A binder at this site on bacterial gluconokinase faced a problem of mixed chemistry. Charged side chains, which are costly to strip of water, lay beside nonpolar helix and loop surfaces, and a small helical protein had to accommodate both.

Target sequence: MGVSASGKTGISRRLAKRLDRAWLDADDLHPKANIEKMAAGFPLTDEDRWPWLDAVADWIATQRQDGKRCVVACSALKRVYRDHLRRADAELLLVFLKRDRAELELRIREREGHFMPPSQLDDQLATLEPPQADEATYVVTPKTKAKDTAKAVIKALRKRARHAEASEQEA

Starting sequence of the 67-residue minibinder: SLMEEADRELADALRREQPRRFVRLFLKYIALLAREARRRGMSAKEAEDDGFYGLYRYFSRRNGWGQ

Structure prediction before any mutation:
Amino acid sequence: MGVSASGKTGISRRLAKRLDRAWLDADDLHPKANIEKMAAGFPLTDEDRWPWLDAVADWIATQRQDGKRCVVACSALKRVYRDHLRRADAELLLVFLKRDRAELELRIREREGHFMPPSQLDDQLATLEPPQADEATYVVTPKTKAKDTAKAVIKALRKRARHAEASEQEA
Amino acid sequence: SLMEEADRELADALRREQPRRFVRLFLKYIALLAREARRRGMSAKEAEDDGFYGLYRYFSRRNGWGQ
Repeated sequence: MGVSASGKTGISRRLAKRLDRAWLDADDLHPKANIEKMAAGFPLTDEDRWPWLDAVADWIATQRQDGKRCVVACSALKRVYRDHLRRADAELLLVFLKRDRAELELRIREREGHFMPPSQLDDQLATLEPPQADEATYVVTPKTKAKDTAKAVIKALRKRARHAEASEQEA
Repeated sequence: SLMEEADRELADALRREQPRRFVRLFLKYIALLAREARRRGMSAKEAEDDGFYGLYRYFSRRNGWGQ
């Protein structure tokens, strides 16, 4: 999980590839109404997000029923969204990609085609509810290269697995 | 290709903070992509959905546009 420009897609995809797991970008599962609202320039409400989170949860449950593990790229900024996803898999592990604001601003400026205005970053940071102590979470400060962050996450997951044999689930 | 053209124009509309232009371009390219899908034998409903979701997924993955 993480705000826009945190590296969710690049890191999660590399993680899935290295772990030989199914990969989902949760944004791919937005219903048409949500996409139309975003295209019109309007922010989504919590009520807009519930059908989307249901679809993500259903995808996770399907992988689990098929005996498959998965990695999901999802912002999951509020606790209630994360709790909704945990209904599909109570062993969901959050990998929180934590970057400071200055680094996020730099990454947005360095991207070709600057698609995110600074006010949208403000809104995401104001919305962000950091994972709480009772949430199964690994916090990572992403490295310069997404592959190096993915390697660090894998190392942490192997250490965690030796203690608990827990399944990995990325937010 | 039509998808690459759509990506460039939509990204430019976002970069320039032109939301009305973005909506017009989004609808324009959905219609064009749906026409291509119709020529390949899809029904009208299937072609419209293919254009809509195809454009959304292509653009959002390349530009980080989404929630």

All structures and binding outcomes were computed from predicted complexes rather than measured. Each variant was made from, and compared with, the incumbent, the best design up to that point. All substitutions were in the binder.

## Variant 1: P19A

Pro19, at the start of the binder's second helix, only grazed target Ala39. The predicted outcome of P19A was a large loss of binding, and the starting design remained the incumbent. The variant could not be placed reliably on the target. So faint a contact hardly explained this; the rigid proline may have set the local backbone shape.

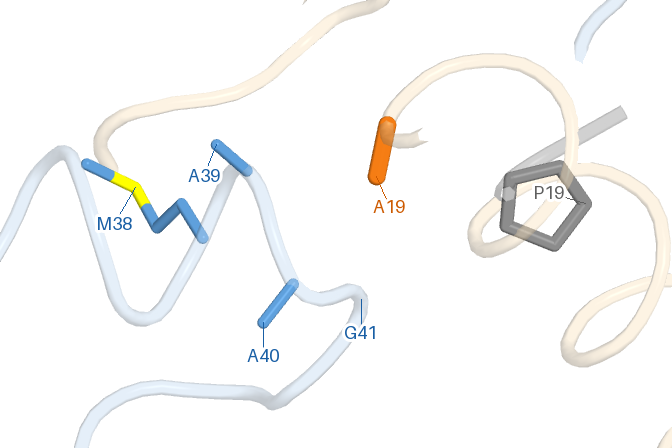
Close-up of P19A near target Met38, Ala39, Ala40 and Gly41, with the old side chain gray, the new one orange and target residues blue. Here and below, any dashes link polar atoms that lie close in one sampled model; the discussion ignores those that don't recur across predictions.

## Variant 2: S60R

Ser60, in the binder's third helix, had no steady target contact. When it came to S60R, predicted binding got better, and the variant became the incumbent. Arg60 formed salt bridges with target Asp25, Asp27 and Asp28, and the backbone of binder Gly64 gained a hydrogen bond to target His114. A long, positive side chain probably suited acidic groups that serine could neither reach nor neutralize.

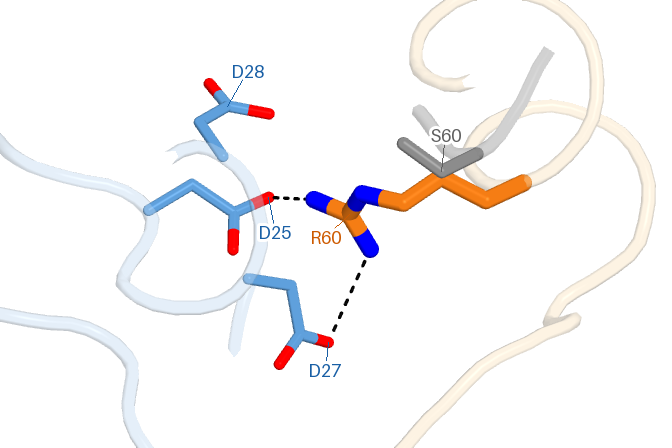
S60R with target Asp25, Asp27 and Asp28.

## Variant 3: A11V

Ala11, in the binder's first helix, made no lasting contact with the target. The A11V change seemed to do nothing to predicted binding and was not kept. Val11 brushed target Gly113, and binder Leu14 settled against target Phe115, while the hydrogen bond from binder Gly64 disappeared. These small changes may have cancelled.

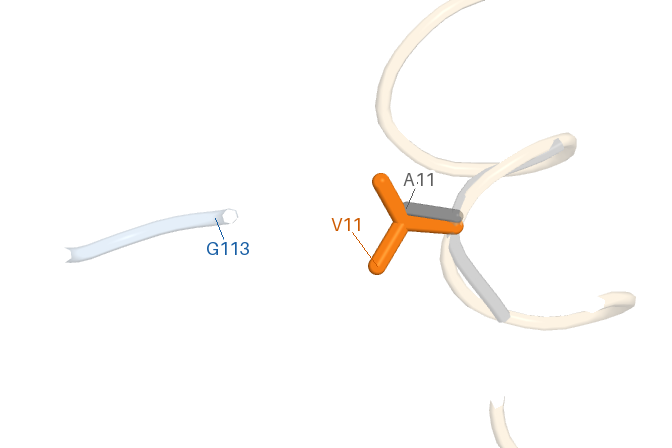
A11V with target Gly113.

## Variant 4: R15L

Arg15, also in the first helix, lay against target Phe115. With R15L made, the binder was predicted to bind about equally well, and the incumbent stood. Leu15 had no steady contact, which suggested that the arginine's packing had contributed little.

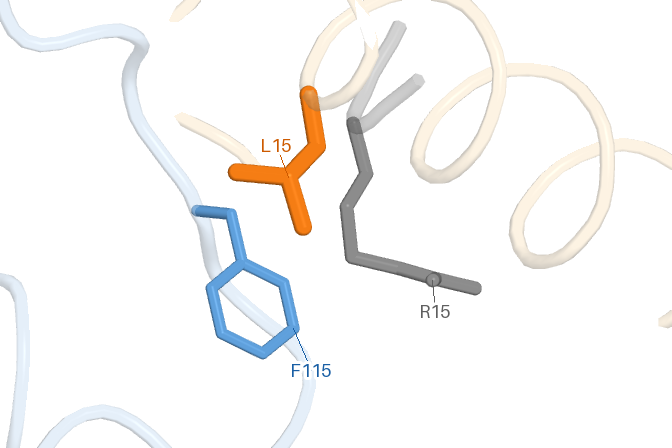
R15L with target Phe115.

## Variant 5: V23L, Y56W and W65F

Binder Val23, in the second helix, touched target Ala40. Tyr56, in the third, hydrogen-bonded to the backbone of target Asp27 and packed against Ile35 and Met38, while Trp65, in the binder's C-terminal loop, covered target Met38 and Ala39. Introducing V23L, Y56W and W65F gave a decline in predicted binding, and the set was dropped.

Every partner was retained, and Leu23 also reached target Ala39, so the contacts did not explain the decline. Resized side chains may have fitted less well, but none could be singled out.

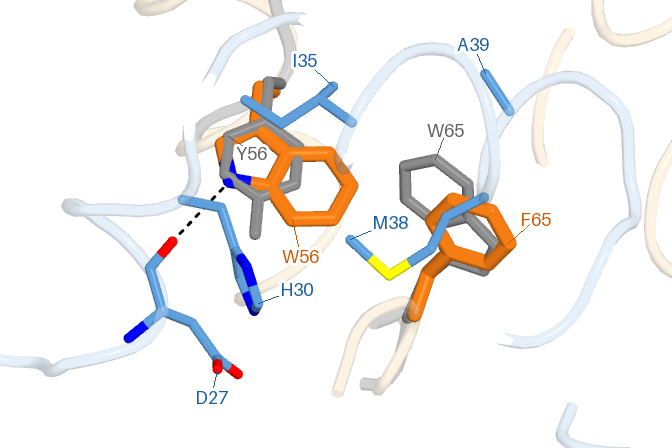
Y56W and W65F with target Asp27, His30, Ile35, Met38 and Ala39.

## Variant 6: F26I

Phe26, in the binder's second helix, rested on target Ile35 and Ala39. Predicted binding after F26I deteriorated, and phenylalanine was kept. No dependable bound arrangement emerged. The shorter, branched isoleucine may have failed to fill the ring's space, either against the target or within the binder.

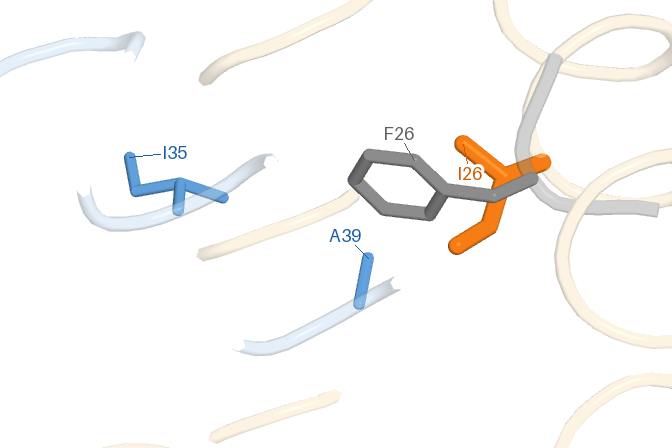
F26I with target Ile35 and Ala39.

## Variant 7: V23A

Binder Val23 packed against target Ala40. The outcome of V23A was a predicted gain in binding, giving a new incumbent. Ala23 only skimmed target Ala39 and Ala40. Binder Asn63 gained packing on target His114, as Gly64 lost its hydrogen bond to that residue. The contacts offered no clear cause, although alanine favors helices and its small size may have eased the approach to the target.

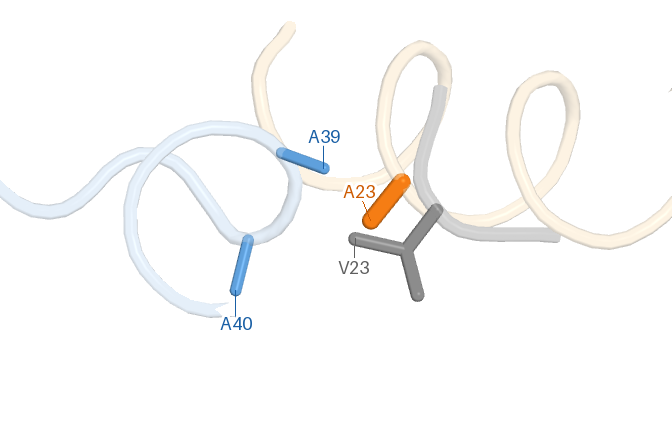
V23A with target Ala39 and Ala40.

## Variant 8: G66P

Gly66, in the binder's C-terminal loop, made glancing contact with target Met38. For G66P, modelled binding got better, and the substitution was carried forward.

Pro66 packed on target Ala39, and the interface shifted. Binder Ala23 met target Ala40, while binder Asp49 formed a salt bridge with target Lys32 and binder Tyr53 leaned on the same lysine. Contacts from binder Phe26, Asn63 and Gln67 to target Ala39, His114 and Asp27, respectively, were lost. Proline probably stiffened the loop while adding nonpolar surface.

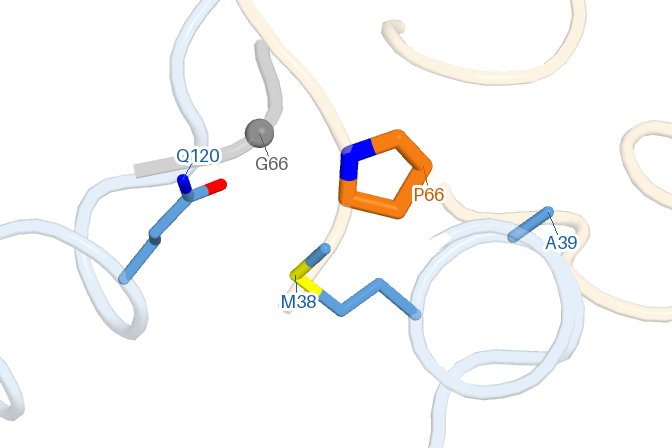
G66P with target Met38, Ala39 and Gln120, the old binder laid onto the new pose.

## Variant 9: R60K

Binder Arg60 paired with target Asp25, Asp27 and Asp28. The R60K change seemed to make little difference to predicted binding, so arginine stayed. Lys60 kept the salt bridges to target Asp25 and Asp28 but not Asp27, and binder Arg57 lost its polar links to Asp28. Set beside serine, this suggested that reach and positive charge mattered more than the exact pairing.

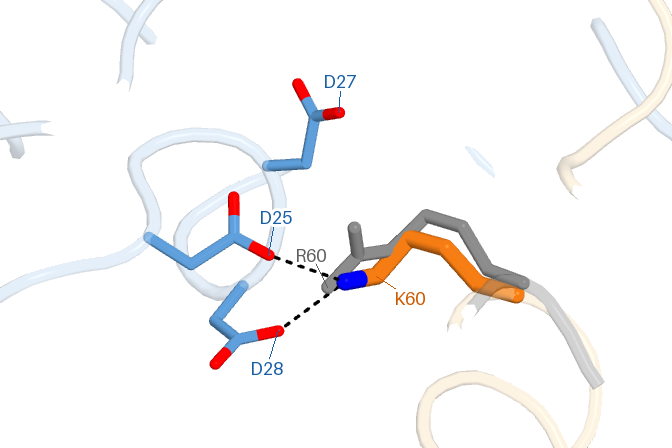
R60K with target Asp25, Asp27 and Asp28.

## Variant 10: G64Y

Gly64, just past the binder's third helix, lightly touched target His114. Once G64Y was made, the binder was expected to bind worse, and the incumbent held. Tyr64 spread across target Ser4, Ala5, His114, Phe115 and Met116. The backbone of binder Arg62 bonded to His114, but binder Arg61 lost its salt bridge to target Asp28. Despite the added surface, tyrosine may have strained a turn that relied on glycine's flexibility.

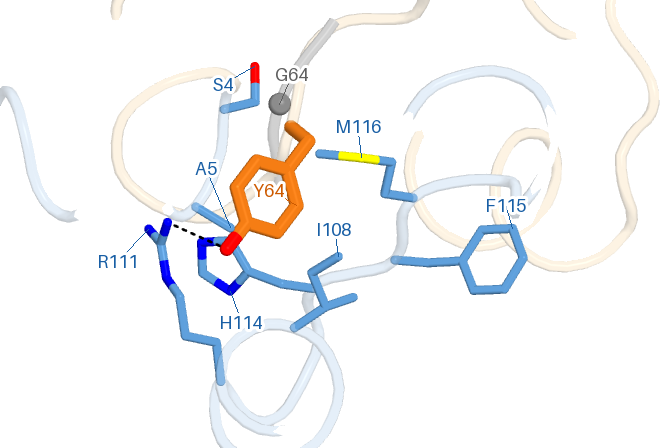
G64Y with target Ser4, Ala5, Ile108, Arg111, His114, Phe115 and Met116.

## Variant 11: D49S, Y56F and N63Y

In the binder's third helix, Asp49 paired with target Lys32, Tyr56 bonded to the target Asp27 backbone and packed on Ile35, and Asn63 grazed target Gly113, His114 and Phe115. Introducing D49S, Y56F and N63Y brought a steep decline in predicted binding, and all were discarded. The model found no convincing placement. The set removed a charge and a hydrogen-bonding hydroxyl and added bulk, effects that could not be separated.

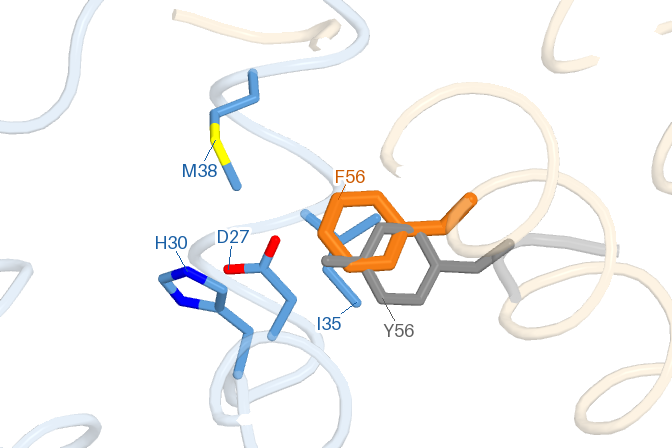
Y56F with target Asp27, His30, Ile35 and Met38.

## Variant 12: D49Q

Binder Asp49 formed a salt bridge with target Lys32. Computed binding after D49Q remained comparable, and the incumbent was unchanged. Gln49 had no steady partner, while binder Tyr53 exchanged its packing on Lys32 for a hydrogen bond to that residue's backbone. The salt bridge thus appeared dispensable, and its loss alone was unlikely to explain the preceding result.

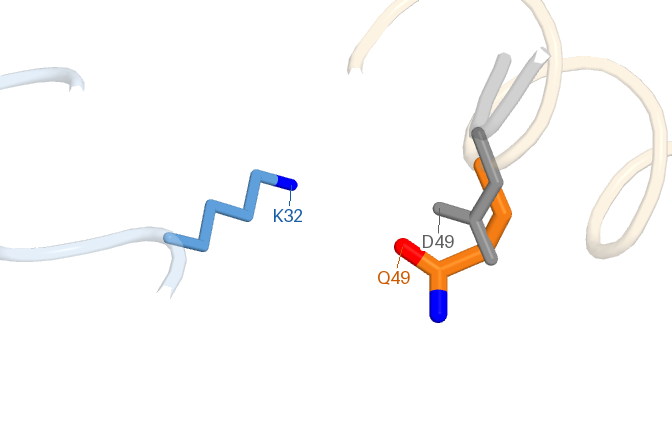
D49Q with target Lys32.

## Variant 13: R61Y

Arg61, late in the binder's third helix, paired with target Asp28. The predicted outcome of R61Y was no real change in binding, and it was not adopted. Tyr61 merely brushed target Thr9. Binder Arg60 traded its salt bridge with target Asp27 for a bond to that residue's backbone, binder Tyr56 packed on Asp27, and binder Arg57 lost its bond to the target Asp28 backbone. The remaining arginines probably satisfied Asp28 adequately.

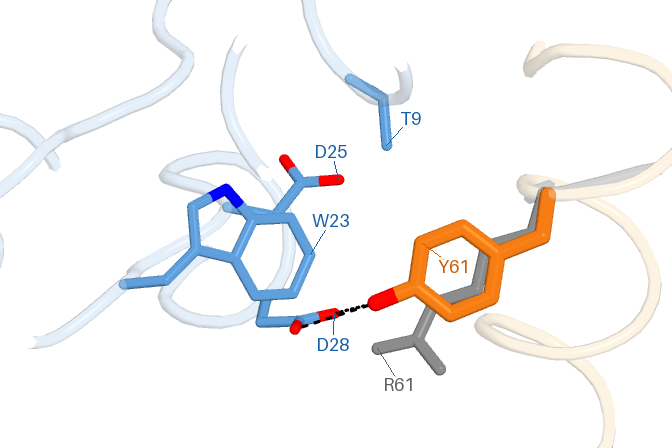
R61Y with target Thr9, Trp23, Asp25 and Asp28.

## Variant 14: A11K, W65F and P66G

Binder Ala11 had no regular target partner. Binder Trp65 bonded to the backbone of target Ile35 and covered Ile35, Met38 and Ala39, and binder Pro66 also lay on Ala39. With A11K, W65F and P66G, predicted binding got much worse, and the set was rejected.

Lys11 bonded to the backbone of target Gly113. Phe65, lacking tryptophan's ring NH, lost both the hydrogen bond and the packing with Ile35, and Gly66 only skimmed target Met38 and Gln120. Binder Ala23 also left target Ala40. Reversing the earlier proline gain plausibly contributed, but the individual costs were unresolved.

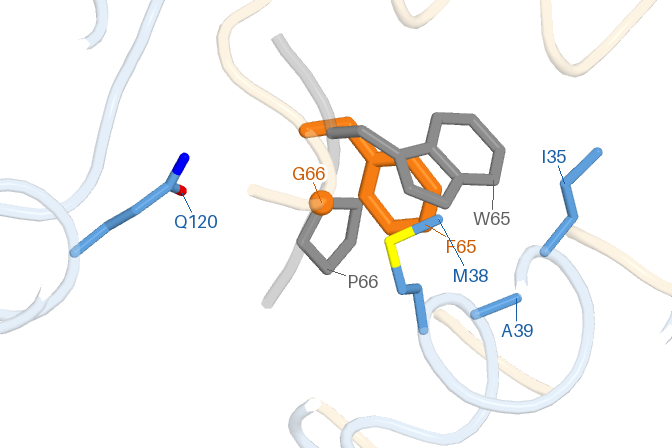
W65F and P66G with target Ile35, Met38, Ala39 and Gln120.

## Variant 15: R15M

Binder Arg15 now made only faint contact with target Phe115. The R15M change seemed to hurt predicted binding and was set aside. Met15 packed on target Phe115, Met116 and Pro117, and binder Leu14 and Glu17 gained contacts nearby, but binder Ala23 and Tyr53 came away from target Ala40 and Lys32. Since leucine had been tolerated earlier, lost charge was an unlikely cause; methionine may instead have drawn the binder toward the loop at the expense of the target helix.

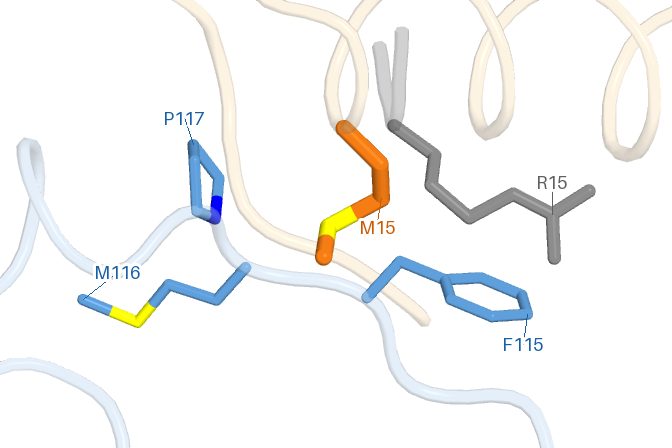
R15M with target Phe115, Met116 and Pro117.

## Variant 16: R57H

Arg57, in the binder's third helix, engaged target Asp28 through packing, a salt bridge and a bond to its backbone. If R57H was made, the model had the binder binding worse, so arginine was retained. His57 still touched and hydrogen-bonded to Asp28, without a salt bridge. Binder Tyr53 left target Lys32, while binder Phe26 regained target Ala39. A shorter, largely neutral side chain probably suited the acidic patch less well, although Arg57's salt bridge had lapsed in R60K at no evident cost.

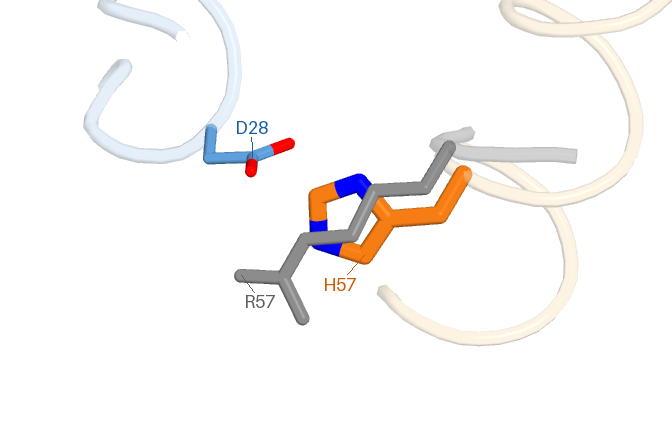
R57H with target Asp28.

## Variant 17: F52L, W65F and P66G

Phe52, in the binder's third helix, lay across target Lys32, Ile35 and Glu36. Binder Trp65 held target Ile35, Met38 and Ala39, with Pro66 alongside on Ala39. Introducing F52L, W65F and P66G produced a sharp decline in predicted binding, and the incumbent remained. No trustworthy complex was obtained. Each substitution shrank a side chain facing the same target helix, but W65F and P66G had already featured in a large loss, leaving the effect of F52L unknown.

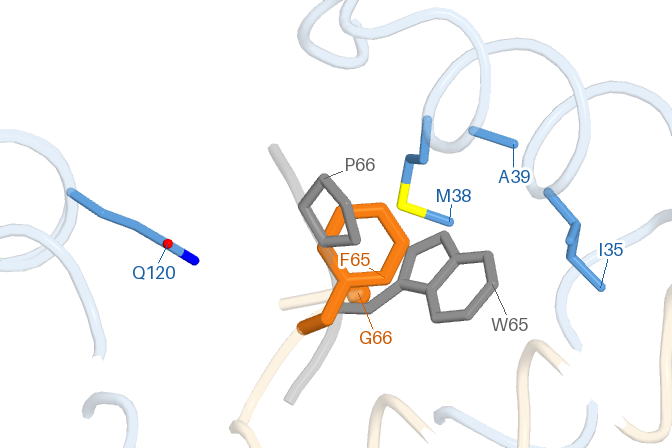
W65F and P66G with target Ile35, Met38, Ala39 and Gln120.

## Variant 18: E17M

Glu17, in the loop after the binder's first helix, had no persistent target contact. Predicted binding after E17M remained comparable, and glutamate was kept. Met17 packed on target Phe115 and Pro117, and the backbone of binder Arg62 bonded to target His114. Extra nonpolar contact with this loop again seemed to offer little.

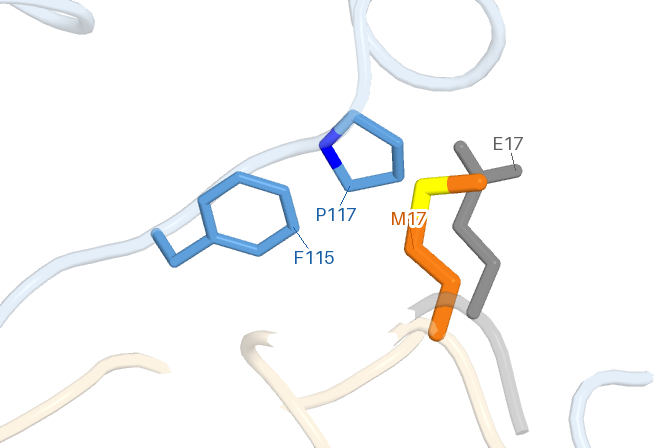
E17M with target Phe115 and Pro117.

## Variant 19: A11R, L27K and A44P

Binder Ala11, Leu27 and Ala44, in the first, second and third helices respectively, all lacked steady target contacts. The outcome of A11R, L27K and A44P was a predicted gain in binding, and the variant became the incumbent.

None of the new side chains engaged the target steadily. However, binder Arg15 bonded to the backbone of target Gly113 and the backbone of binder Arg61 to target His114, while binder Gln67 left target Gln120. The benefit was presumably indirect, perhaps through added positive charge or a proline steadying the start of the third helix, and could not be assigned to any one substitution.

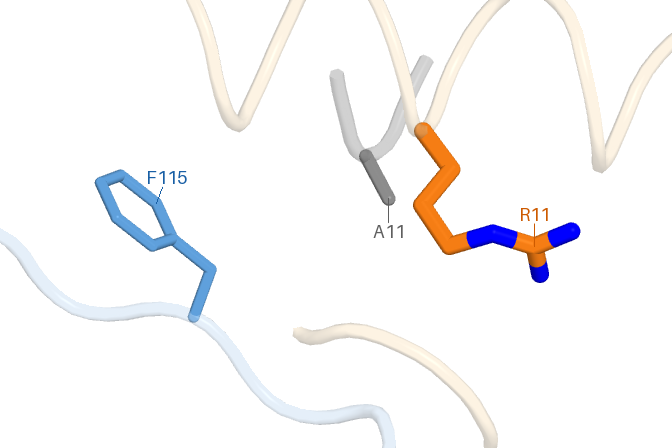
A11R with target Phe115.

## The final design and the target's preferences

This last variant was the best overall. It carried A11R, V23A, L27K, A44P, S60R and G66P, had a confidently modelled interface, and was predicted to bind far better than the starting design.

Final sequence: SLMEEADRELRDALRREQPRRFARLFKKYIALLAREARRRGMSPKEAEDDGFYGLYRYFRRRNGWPQ

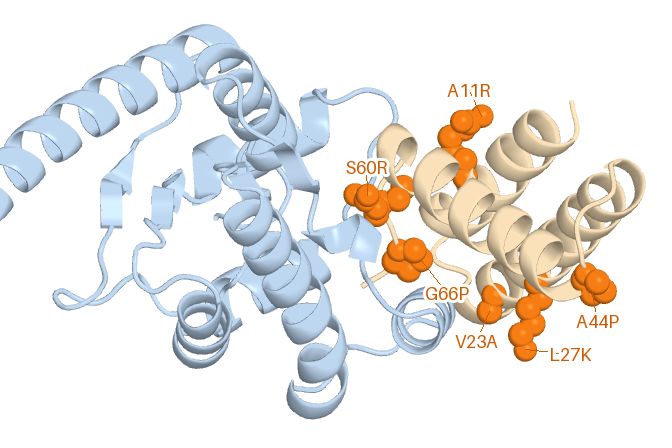
The final complex, with the target pale blue, the binder pale orange and side chains that differ from the start shown as orange spheres.

The predictions favored long, positive side chains against target Asp25, Asp27 and Asp28: arginine or lysine at binder position 60, and arginine over histidine at 57. Binder Arg61 and Asp49 were individually replaceable.

Against the target helix from Lys32 to Ala40, they favored aromatic residues beside compact ones. Binder Phe26, Phe52, Tyr56 and Trp65 covered target Ile35, with Tyr56 and Trp65 also hydrogen-bonding to the target backbone, although only Phe26 was tested alone. A small alanine at binder position 23 suited target Ala40, and proline at 66 suited Ala39.

The predictions argued against replacing binder Pro19, putting a bulky residue in place of Gly64, or shrinking the side chains that faced the target helix at positions 26, 65 and 66, the latter two judged in combination. They also gave no reward for extra hydrophobic packing around target Phe115, where added contact left modelled binding unchanged or worse.